# A nanobody against a clostridial DUF6873 protein

The starting design was a 118-residue nanobody that rested all three binding loops (CDRs) and part of its framework on the target, a DUF6873 domain-containing protein from Clostridia. All structures and outcomes here were predicted by computation, and none came from an assay.

Target sequence: MKHCLVDSRISEVELKELYKLGIEAVLCPKCQNLYDAISSHPDIQVFQLNKNHLIVQNQLDDHLLKKLKSLGKKISFSTNSLSNKYPHDIILNCFILGELFIHNIKYSDSKIVELLPENTRKIHVNQGYSKCSTAIVNDKAVITSDPSIAKALSIEKVDVLYLPPGDIILEGMNYGFIGGSCGLLDSKNIAFFGNLDKYIYGREVKAFLKKHKLSWHSLSNGKLIDRGSILML

Starting binder: QVQLQESGGGLVQAGGSLRLSCAGSGRTFSELNMAWFRQAPGKEREFVSSISGFDGSTVYRDSVKGRFTIARDNAANAVYLQMNSLKPEDTAVYYCAAENGWSRRFYWGQGTQVTVSS

The predicted pose of the binder on its target:
């Protein structure tokens, strides 16, 4: 049974669908220092350096910390603490794409920068919610709602599907981000919190996923929900 | 908080040009990503173009690339859409929109009609 890290507010329907895919959920609990809307989002509290090494917020829940270690993960702690004031909530919200590291470099936590492989090229963008706003399809393909991320990655010859923000649920906000509404399960499978048939740009997403030979899985029949992604452990 | 007003729409022959303007009030544009959307009768609202508030990066829908140009003038608190080589399929109500991804707020104008006759 594979394991993933997901928002603790995940529904029973979504949990059952993950289980049918052979995946057991590990729950990311609420962080008291974060806005309620994102307080349990794993893409805010955890950065995956690679399959086996996680950089986590320095006050990560002890039960979650023990669970991650029991799954064989090496853990490093952020230098700075999360808080509910931008940009202090986004210090871990970076992503790696092949040899590229994408974030607002001014705000990336210093532990991440310290531990990046030597050959990593840092790509500066103004969007602090870099991982939230970007769905990774593969090392050379992404979907993003941020124009500066779209431009920066297009210059790097990444295949970019730009979709404007909107039509994704994040309770307490006008909209959630596309990157937080889904996560890669493996090189050929992506899961969504919701159904692409209920998303205004669902056809464009499906076409892009087919182009890159991915199958998609709906974890529910509703509209897309930003739950801070699915991090396969 | 942000109020947006489009202008510059009208009737034009195929192959012609129009320049749409979007004036804002209540808040400066310099921190906002600005966008144009359009909606043809009986169709859903679709993205046309956007311009970043940070670095001026632009994105265009494929069908308008090379024909439409988005630009911003922060001193005038305005954004523009220059539409060249217009086609009948460009006929729609064009909407100006503003958003700030940090606060996850979206603001819409009331729209301006563009009609391209064949």
């Amino acid at each position: 049974m594979k394991h993933c890290l997901v928002d603790s507010r995940i529904s029973e329907v979504e949990l059952k669908e993950l289980y049918k895919l052979g995946i057991e959920a590990v729950l990311c609990p609420k962080c008291q220092n974060l806005y309620d809307a994102i307080s349990s989002h794993p893409d805010i509290q955890v950065f995956q350096l690679n399959k086996n090494h996680l950089i986590v917020q320095n006050q990560l829940d002890d039960h979650l910390l023990k669970k991650l270690k029991s799954l064989g993960k090496k853990i490093s702690f952020s230098t700075n603490s999360l808080s509910n004031k931008y940009p202090h909530d986004i210090i871990l919200n970076c992503f790696i794409l092949g040899e590229l590291f994408i974030h607002n470099i001014k705000y990336s936590d210093s532990k991440i920068v310290e531990l990046l492989p030597e050959n990593t090229r840092k790509i500066h963008v103004n969007q602090g919610y870099s991982k939230c706003s970007t769905a990774i399809v593969n090392d050379k393909a992404v979907i993003t709602s941020d124009p500066s991320i779209a431009k920066a990655l297009s210059i790097e010859k990444v295949d970019v599907l730009y979709l404007p923000p909107g039509d994704i649920i994040l309770e307490g906000m006008n909209y959630g981000f596309i990157g937080g509404s889904c996560g890669l399960l493996d090189s050929k499978n992506i899961a969504f919190f919701g159904n692409l048939d209920k998303y205004i740009y669902g056809r464009e997403v499906k076409a892009f996923l087919k182009k890159h030979k991915l199958s998609w899985h709906s974890l529910s029949n509703g509209k897309l929900i930003d739950r801070g992604s699915i991090l396969m452990l | 908080q942000v109020q947006l007003q489009e202008s510059g729409g009208g009737l034009v022959q195929a192959g012609g040009s129009l320049r749409l303007s979007c004036a804002g009030s209540g808040r400066t544009f310099s921190e906002l990503n600005m966008a144009w959307f359009r909606q043809a009768p009986g169709k859903e609202r679709e993205f046309v173009s956007s311009i970043s508030g940070f670095d001026g990066s632009t994105v265009y829908r494929d069908s308008v690339k090379g024909r439409f140009t988005i630009a911003r003038d922060n001193a005038a608190n305005a954004v523009y859409l220059q539409m060249n080589s217009l086609k009948p399929e460009d006929t729609a109500v064009y909407y100006c929109a503003a958003e700030n991804g940090w606060s996850r707020r979206f603001y819409w104008g009331q729209g301006t009609q563009v009609t391209v006759s064949s």

Numbering runs sequentially along each chain, without an antibody scheme. The binder's CDR1 and CDR2 sat by a target helix carrying Pro147, Ser148 and Lys151. Its framework residues Phe37 and Phe47 covered the target's Pro164, with Phe47 also reaching Tyr162. CDR3 lay across target loops rich in aromatic side chains, including Tyr86, Tyr129, Tyr175 and Phe177.

## The aromatic patch and Pro147

The first design made the change R104G in CDR3. The binder's Arg104 had lain against the target's Tyr129, Leu170, Met173, Tyr175 and Phe177, with a hydrogen bond between its backbone and that of Asn174. The predicted result was a large reduction in binding. The binder could no longer be placed with confidence, so there were no new contacts to read. Arginine's long stem and flat, charged tip both suit aromatic rings, and glycine probably left this patch uncovered.

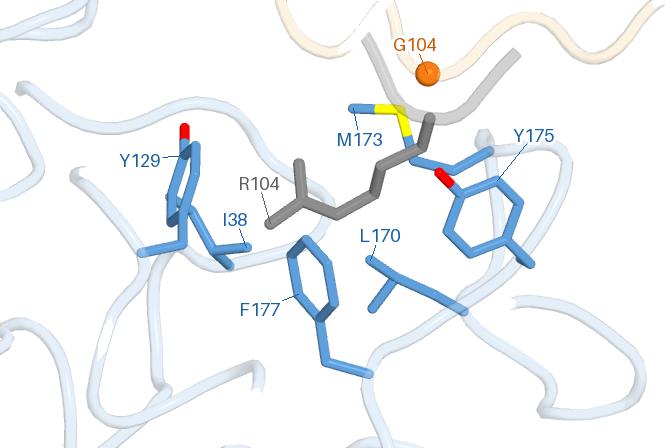
R104G laid onto the earlier pose by target Tyr129, Met173, Tyr175 and Phe177, with the old side chain gray, the new one orange and target residues blue. Throughout, dashed lines are the polar contacts of just the one model drawn; the text goes by what most predictions agree on, which may be fewer bonds.

Next came N33L in CDR1, where the binder's Asn33 had rested on the target's Pro147. This design was predicted to bind far more weakly than the starting one, and its position on the target was uncertain. Leucine resembles asparagine in size but cannot hydrogen-bond through its side chain, which may have mattered beside the target's Asp146.

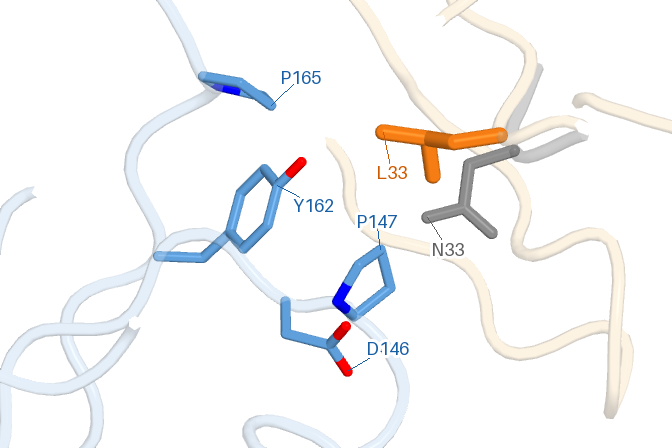
N33L near target Asp146, Pro147, Tyr162 and Pro165.

R104S put serine in place of the binder arginine that spanned the aromatic patch. In the model, this variant engaged the target much less strongly than the starting design, with no reliable binding arrangement. Like glycine, serine was probably too short to cover the rings.

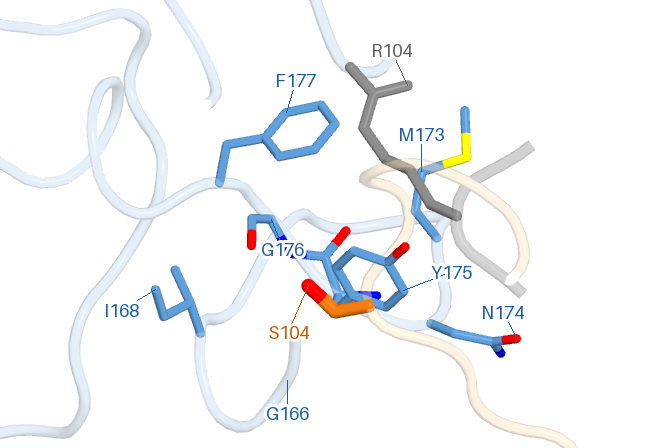
R104S laid onto the earlier pose by target Met173, Asn174, Tyr175 and Phe177.

## CDR2 along the helix, CDR3 on the loops

S57A changed a CDR2 serine that leaned on the target's Lys151. Predicted binding improved, and this became the best design so far. Ala57 kept the lysine contact, while the backbone hydrogen bond between binder Arg104 and target Asn174 dropped out. The contacts did not explain the gain, though a methyl group may suit the hydrocarbon stem of lysine better than a hydroxyl does.

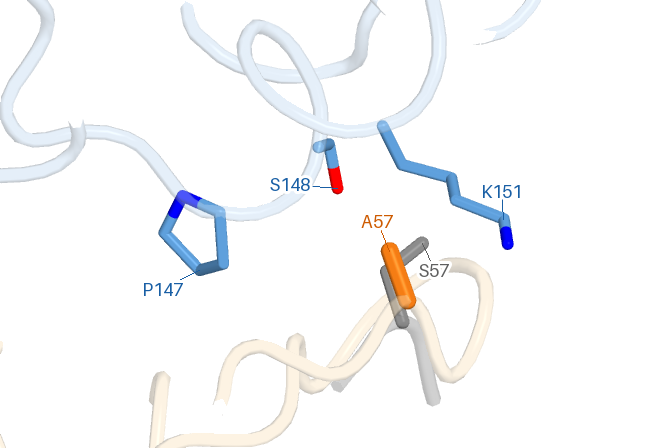
S57A beside target Pro147, Ser148 and Lys151.

R104K/R105Y altered neighbouring CDR3 residues: Arg104 on the aromatic patch, and Arg105, which only grazed the target's Asn174 and Tyr175. According to the model, the pair probably impaired recognition severely, and no dependable complex emerged. Lysine keeps the charge but lacks arginine's flat tip. That may have been the problem, but its effect could not be separated from the tyrosine's.

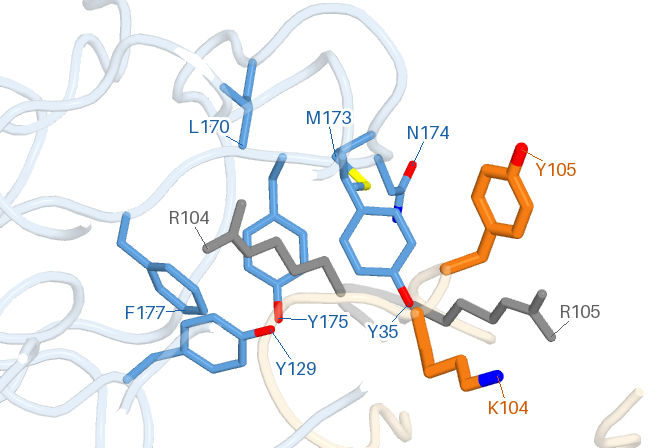
R104K/R105Y near target Tyr129, Met173, Asn174, Tyr175 and Phe177.

S50F enlarged a CDR2 serine that had only brushed the target's Pro147 and Tyr162. Relative to the best design so far, it greatly weakened the computed association and left the binder's placement unresolved. A light contact need not mean spare room, and the ring probably crowded this part of the interface.

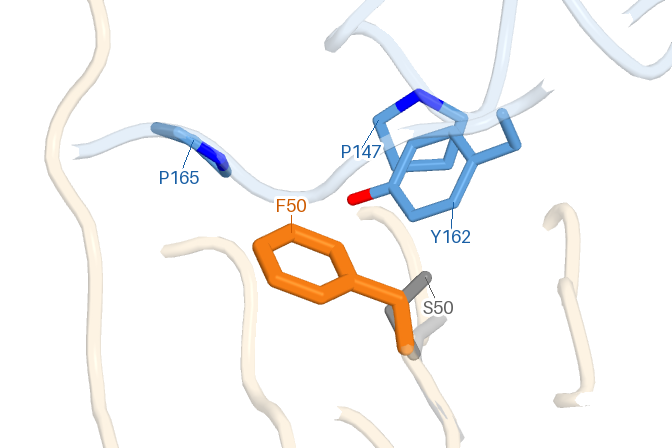
S50F near target Pro147, Tyr162 and Pro165.

D55R reversed the charge of the binder's Asp55, which hydrogen-bonded to the target's Ser148. The prediction was a steep fall in binding, with no trustworthy structure for the complex. Aspartate accepts hydrogen bonds and suits the partial positive charge at the start of a helix, where Ser148 sits. Arginine probably gave up both advantages.

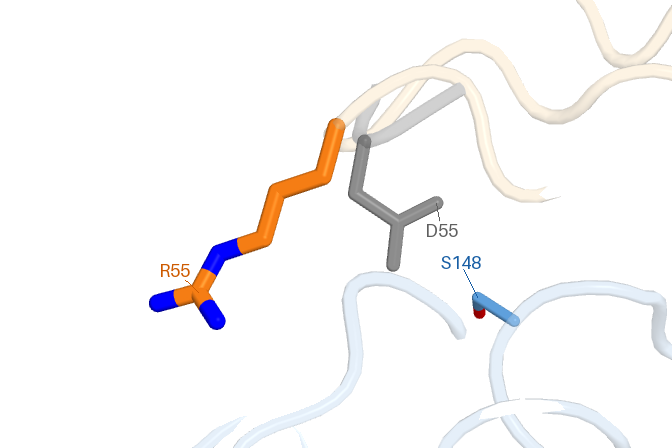
D55R beside target Ser148.

A57P/R104L replaced both the binder alanine against Lys151 and the arginine on the aromatic patch. This binder was expected to bind far more weakly than the best design so far, and it was not docked convincingly. Proline may have distorted CDR2, leucine may have lacked the reach of arginine, or both.

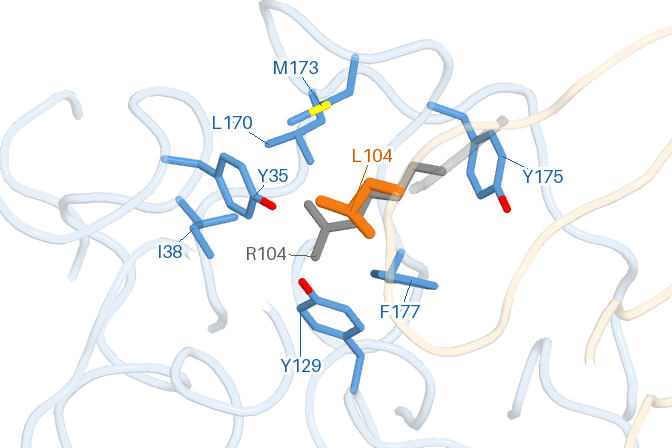
R104L among target Tyr129, Leu170, Met173, Tyr175 and Phe177.

S52A removed the hydroxyl from the binder's Ser52, which lay on the target's Pro147 and hydrogen-bonded to Ser148. The variant was predicted to engage the target more strongly than the best design so far, and it was carried forward with S57A. Ala52 stayed on Pro147 without the hydrogen bond. A nonpolar group plausibly suited the proline ring better, and Ser148 still had the binder's Asp55 as a partner.

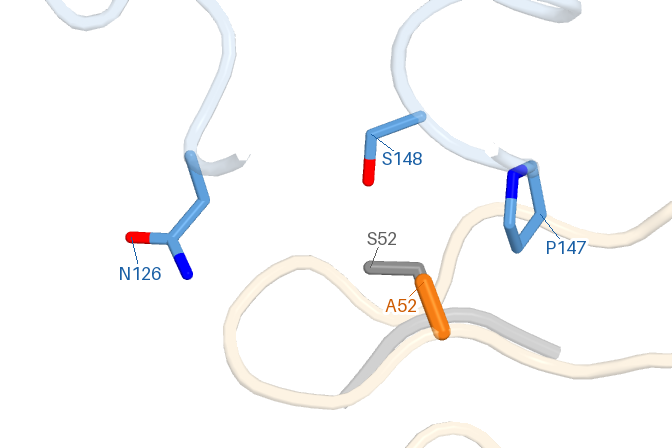
S52A near target Asn126, Pro147 and Ser148.

## The edges of the CDR3 site, and Ser148

F106R replaced a CDR3 phenylalanine nestled against the target's Pro165 and Tyr175. Computed binding was about the same, and the change was not kept. Arg106 hydrogen-bonded to the backbone of Pro165 and, through its own backbone, to Asn174. These polar contacts seemed roughly to offset the lost ring packing.

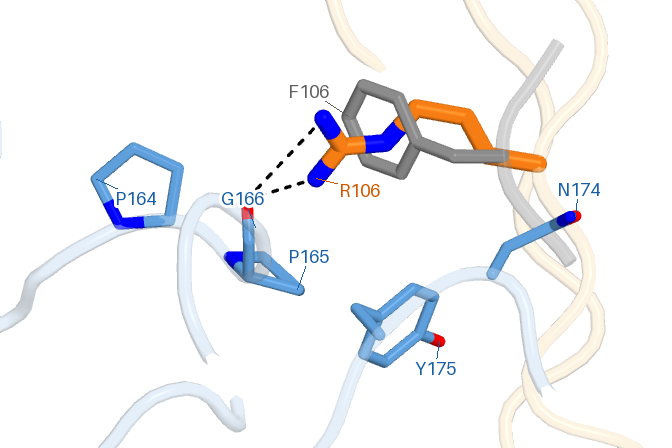
F106R near target Pro165, Asn174 and Tyr175.

W102V shrank the CDR3 tryptophan that touched the target's Tyr86 and Tyr129. The model indicated that this probably enhanced recognition, so it joined the two alanines in the best design so far. Val102 touched only Tyr86, so added contact did not account for the gain. The smaller residue may have let the loop settle more comfortably.

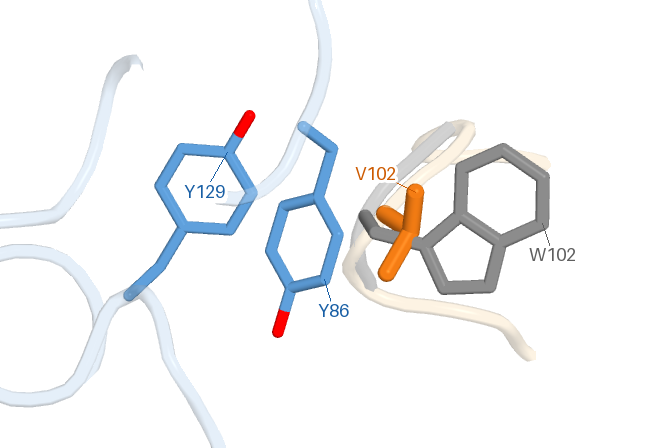
W102V beside target Tyr86 and Tyr129.

D55L put a hydrophobic residue in place of the binder aspartate bonded to Ser148. Compared with the best design so far, the predicted association was much weaker. Leu55 found no lasting contact with the target, and the binder's Ala52 came away from Pro147. The binder's Arg104 also lost a hydrogen bond to the target's Tyr35 that it had by then acquired. Neither leucine nor arginine can accept a hydrogen bond as aspartate does, which suggested that this interaction helped to seat CDR2.

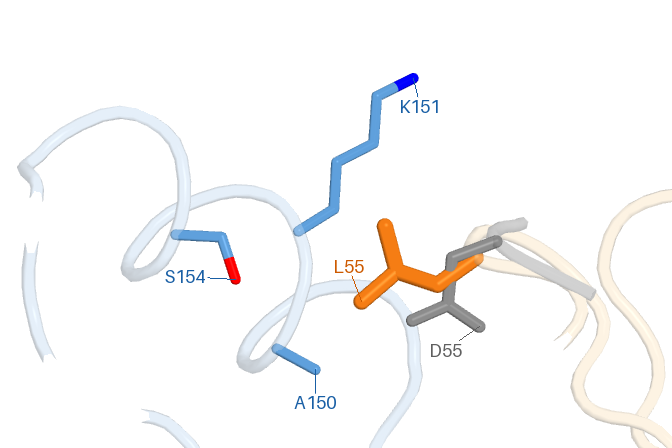
D55L, with the old binder laid onto the new pose, near target Ala150, Lys151 and Ser154.

F106R was then tried with Val102 in place, again removing the binder ring from Pro165 and Tyr175. The prediction was essentially no change in binding, and Phe106 stayed. Arg106 made the same hydrogen bonds as before, and the backbone bond between binder Arg104 and target Asn174 returned. Once more, polar contacts appeared only to compensate for packing.

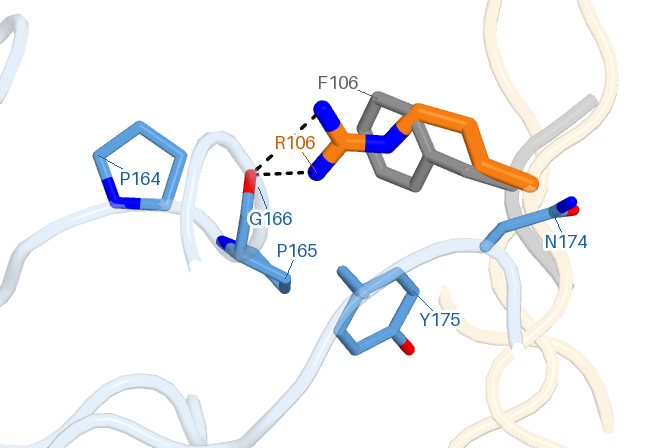
F106R near target Pro164, Pro165, Asn174 and Tyr175.

## The loops around Phe177 and Asn126

R104N shortened the binder arginine that now both covered the aromatic patch and bonded to Tyr35. This design was computed to bind far more weakly than the best design so far. Asn104 still touched the target's Met173, Tyr175 and Phe177, and hydrogen-bonded to the backbones of Asn174 and Tyr175. It did not reach Tyr35, Tyr129 or Leu170, which suggested that bonds close by could not replace coverage of the whole patch.

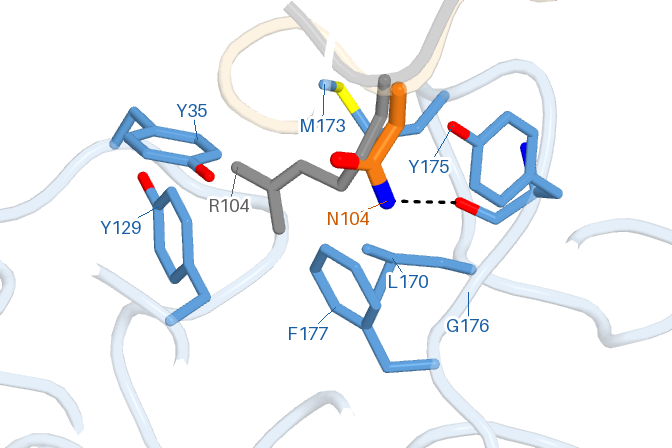
R104N among target Tyr35, Tyr129, Leu170, Met173, Tyr175 and Phe177.

G101S gave a side chain to a CDR3 glycine that had skimmed the target's Gln127, Tyr129 and Phe177. The modelled variant engaged the target more strongly than the best design so far and took its place. Ser101 hydrogen-bonded to Gln127 and rested on Phe177. Elsewhere, binder Ser50 bonded to target Tyr162, binder Glu99 settled against Tyr175, and Arg104 regained its backbone bond to Asn174. Serine probably filled a small gap and steadied the loop.

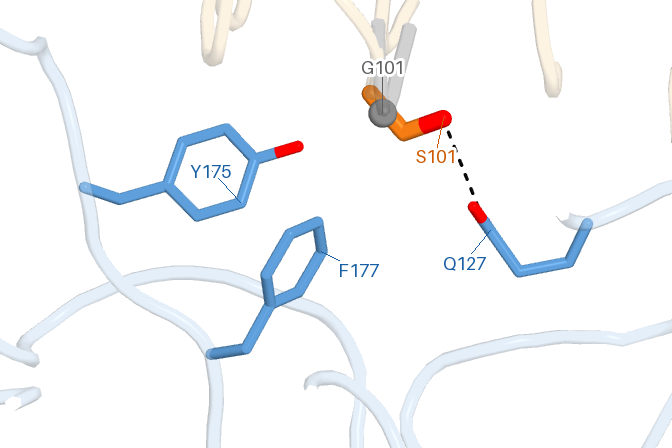
G101S near target Gln127, Tyr175 and Phe177.

F54G/F106L replaced two binder phenylalanines. Phe54 in CDR2 had leaned on the target's Asn126, while Phe106 lay on Pro165 and Tyr175, its backbone now bonded to Asn174. Predicted binding improved, and both changes were kept. Leu106 preserved its predecessor's contacts, whereas Gly54 hardly met Asn126. The backbone of the binder's Gly53 now bonded to Asn126 and its Asn33 to Asp146, although Arg104 lost its bond to Tyr35. Removing the ring at 54 may have let CDR2 approach more closely, but neither change could be credited alone.

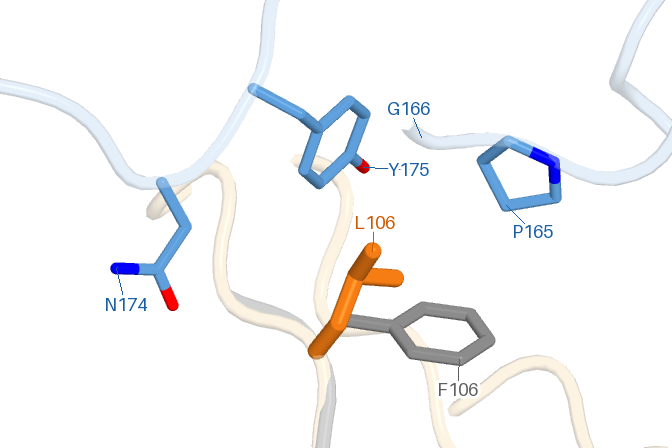
F106L near target Pro165, Gly166, Asn174 and Tyr175.

## What the target asks of a binder

The best design overall carried S52A/F54G/S57A/G101S/W102V/F106L. It was predicted to bind far better than the start, with a confidently modelled interface.

Final binder: QVQLQESGGGLVQAGGSLRLSCAGSGRTFSELNMAWFRQAPGKEREFVSSIAGGDGATVYRDSVKGRFTIARDNAANAVYLQMNSLKPEDTAVYYCAAENSVSRRLYWGQGTQVTVSS

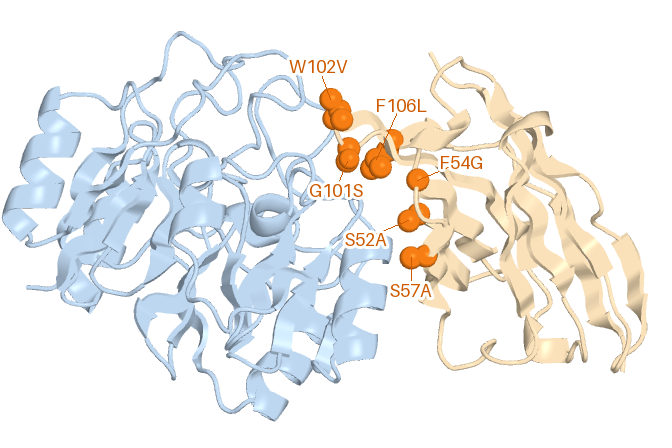
The final complex, with the target pale blue, the binder pale orange and side chains that differ from the start as orange spheres.

The predictions favored arginine at binder position 104, long enough to span the target's Tyr129, Leu170, Met173, Tyr175 and Phe177. They also favored polar partners around the start of the target helix: Asp55 for Ser148 and Asn33 for Asp146. The binder's Phe37, Phe47, Val59 and Glu99 supplied further contacts along Pro147, Tyr162, Pro164, Pro165 and Tyr175, but were never varied.

Around these anchors, the model preferred compact binder residues: alanine at 52 and 57 against the helix, serine at 50 and 101 to bond with the target's Tyr162 and Gln127, and valine at 102 against Tyr86. Position 106 tolerated phenylalanine or arginine, and leucine there was favored together with glycine at 54. The predictions argued against shortening Arg104, putting a bulky ring at 50, making 33 or 55 hydrophobic, or reversing the charge at 55.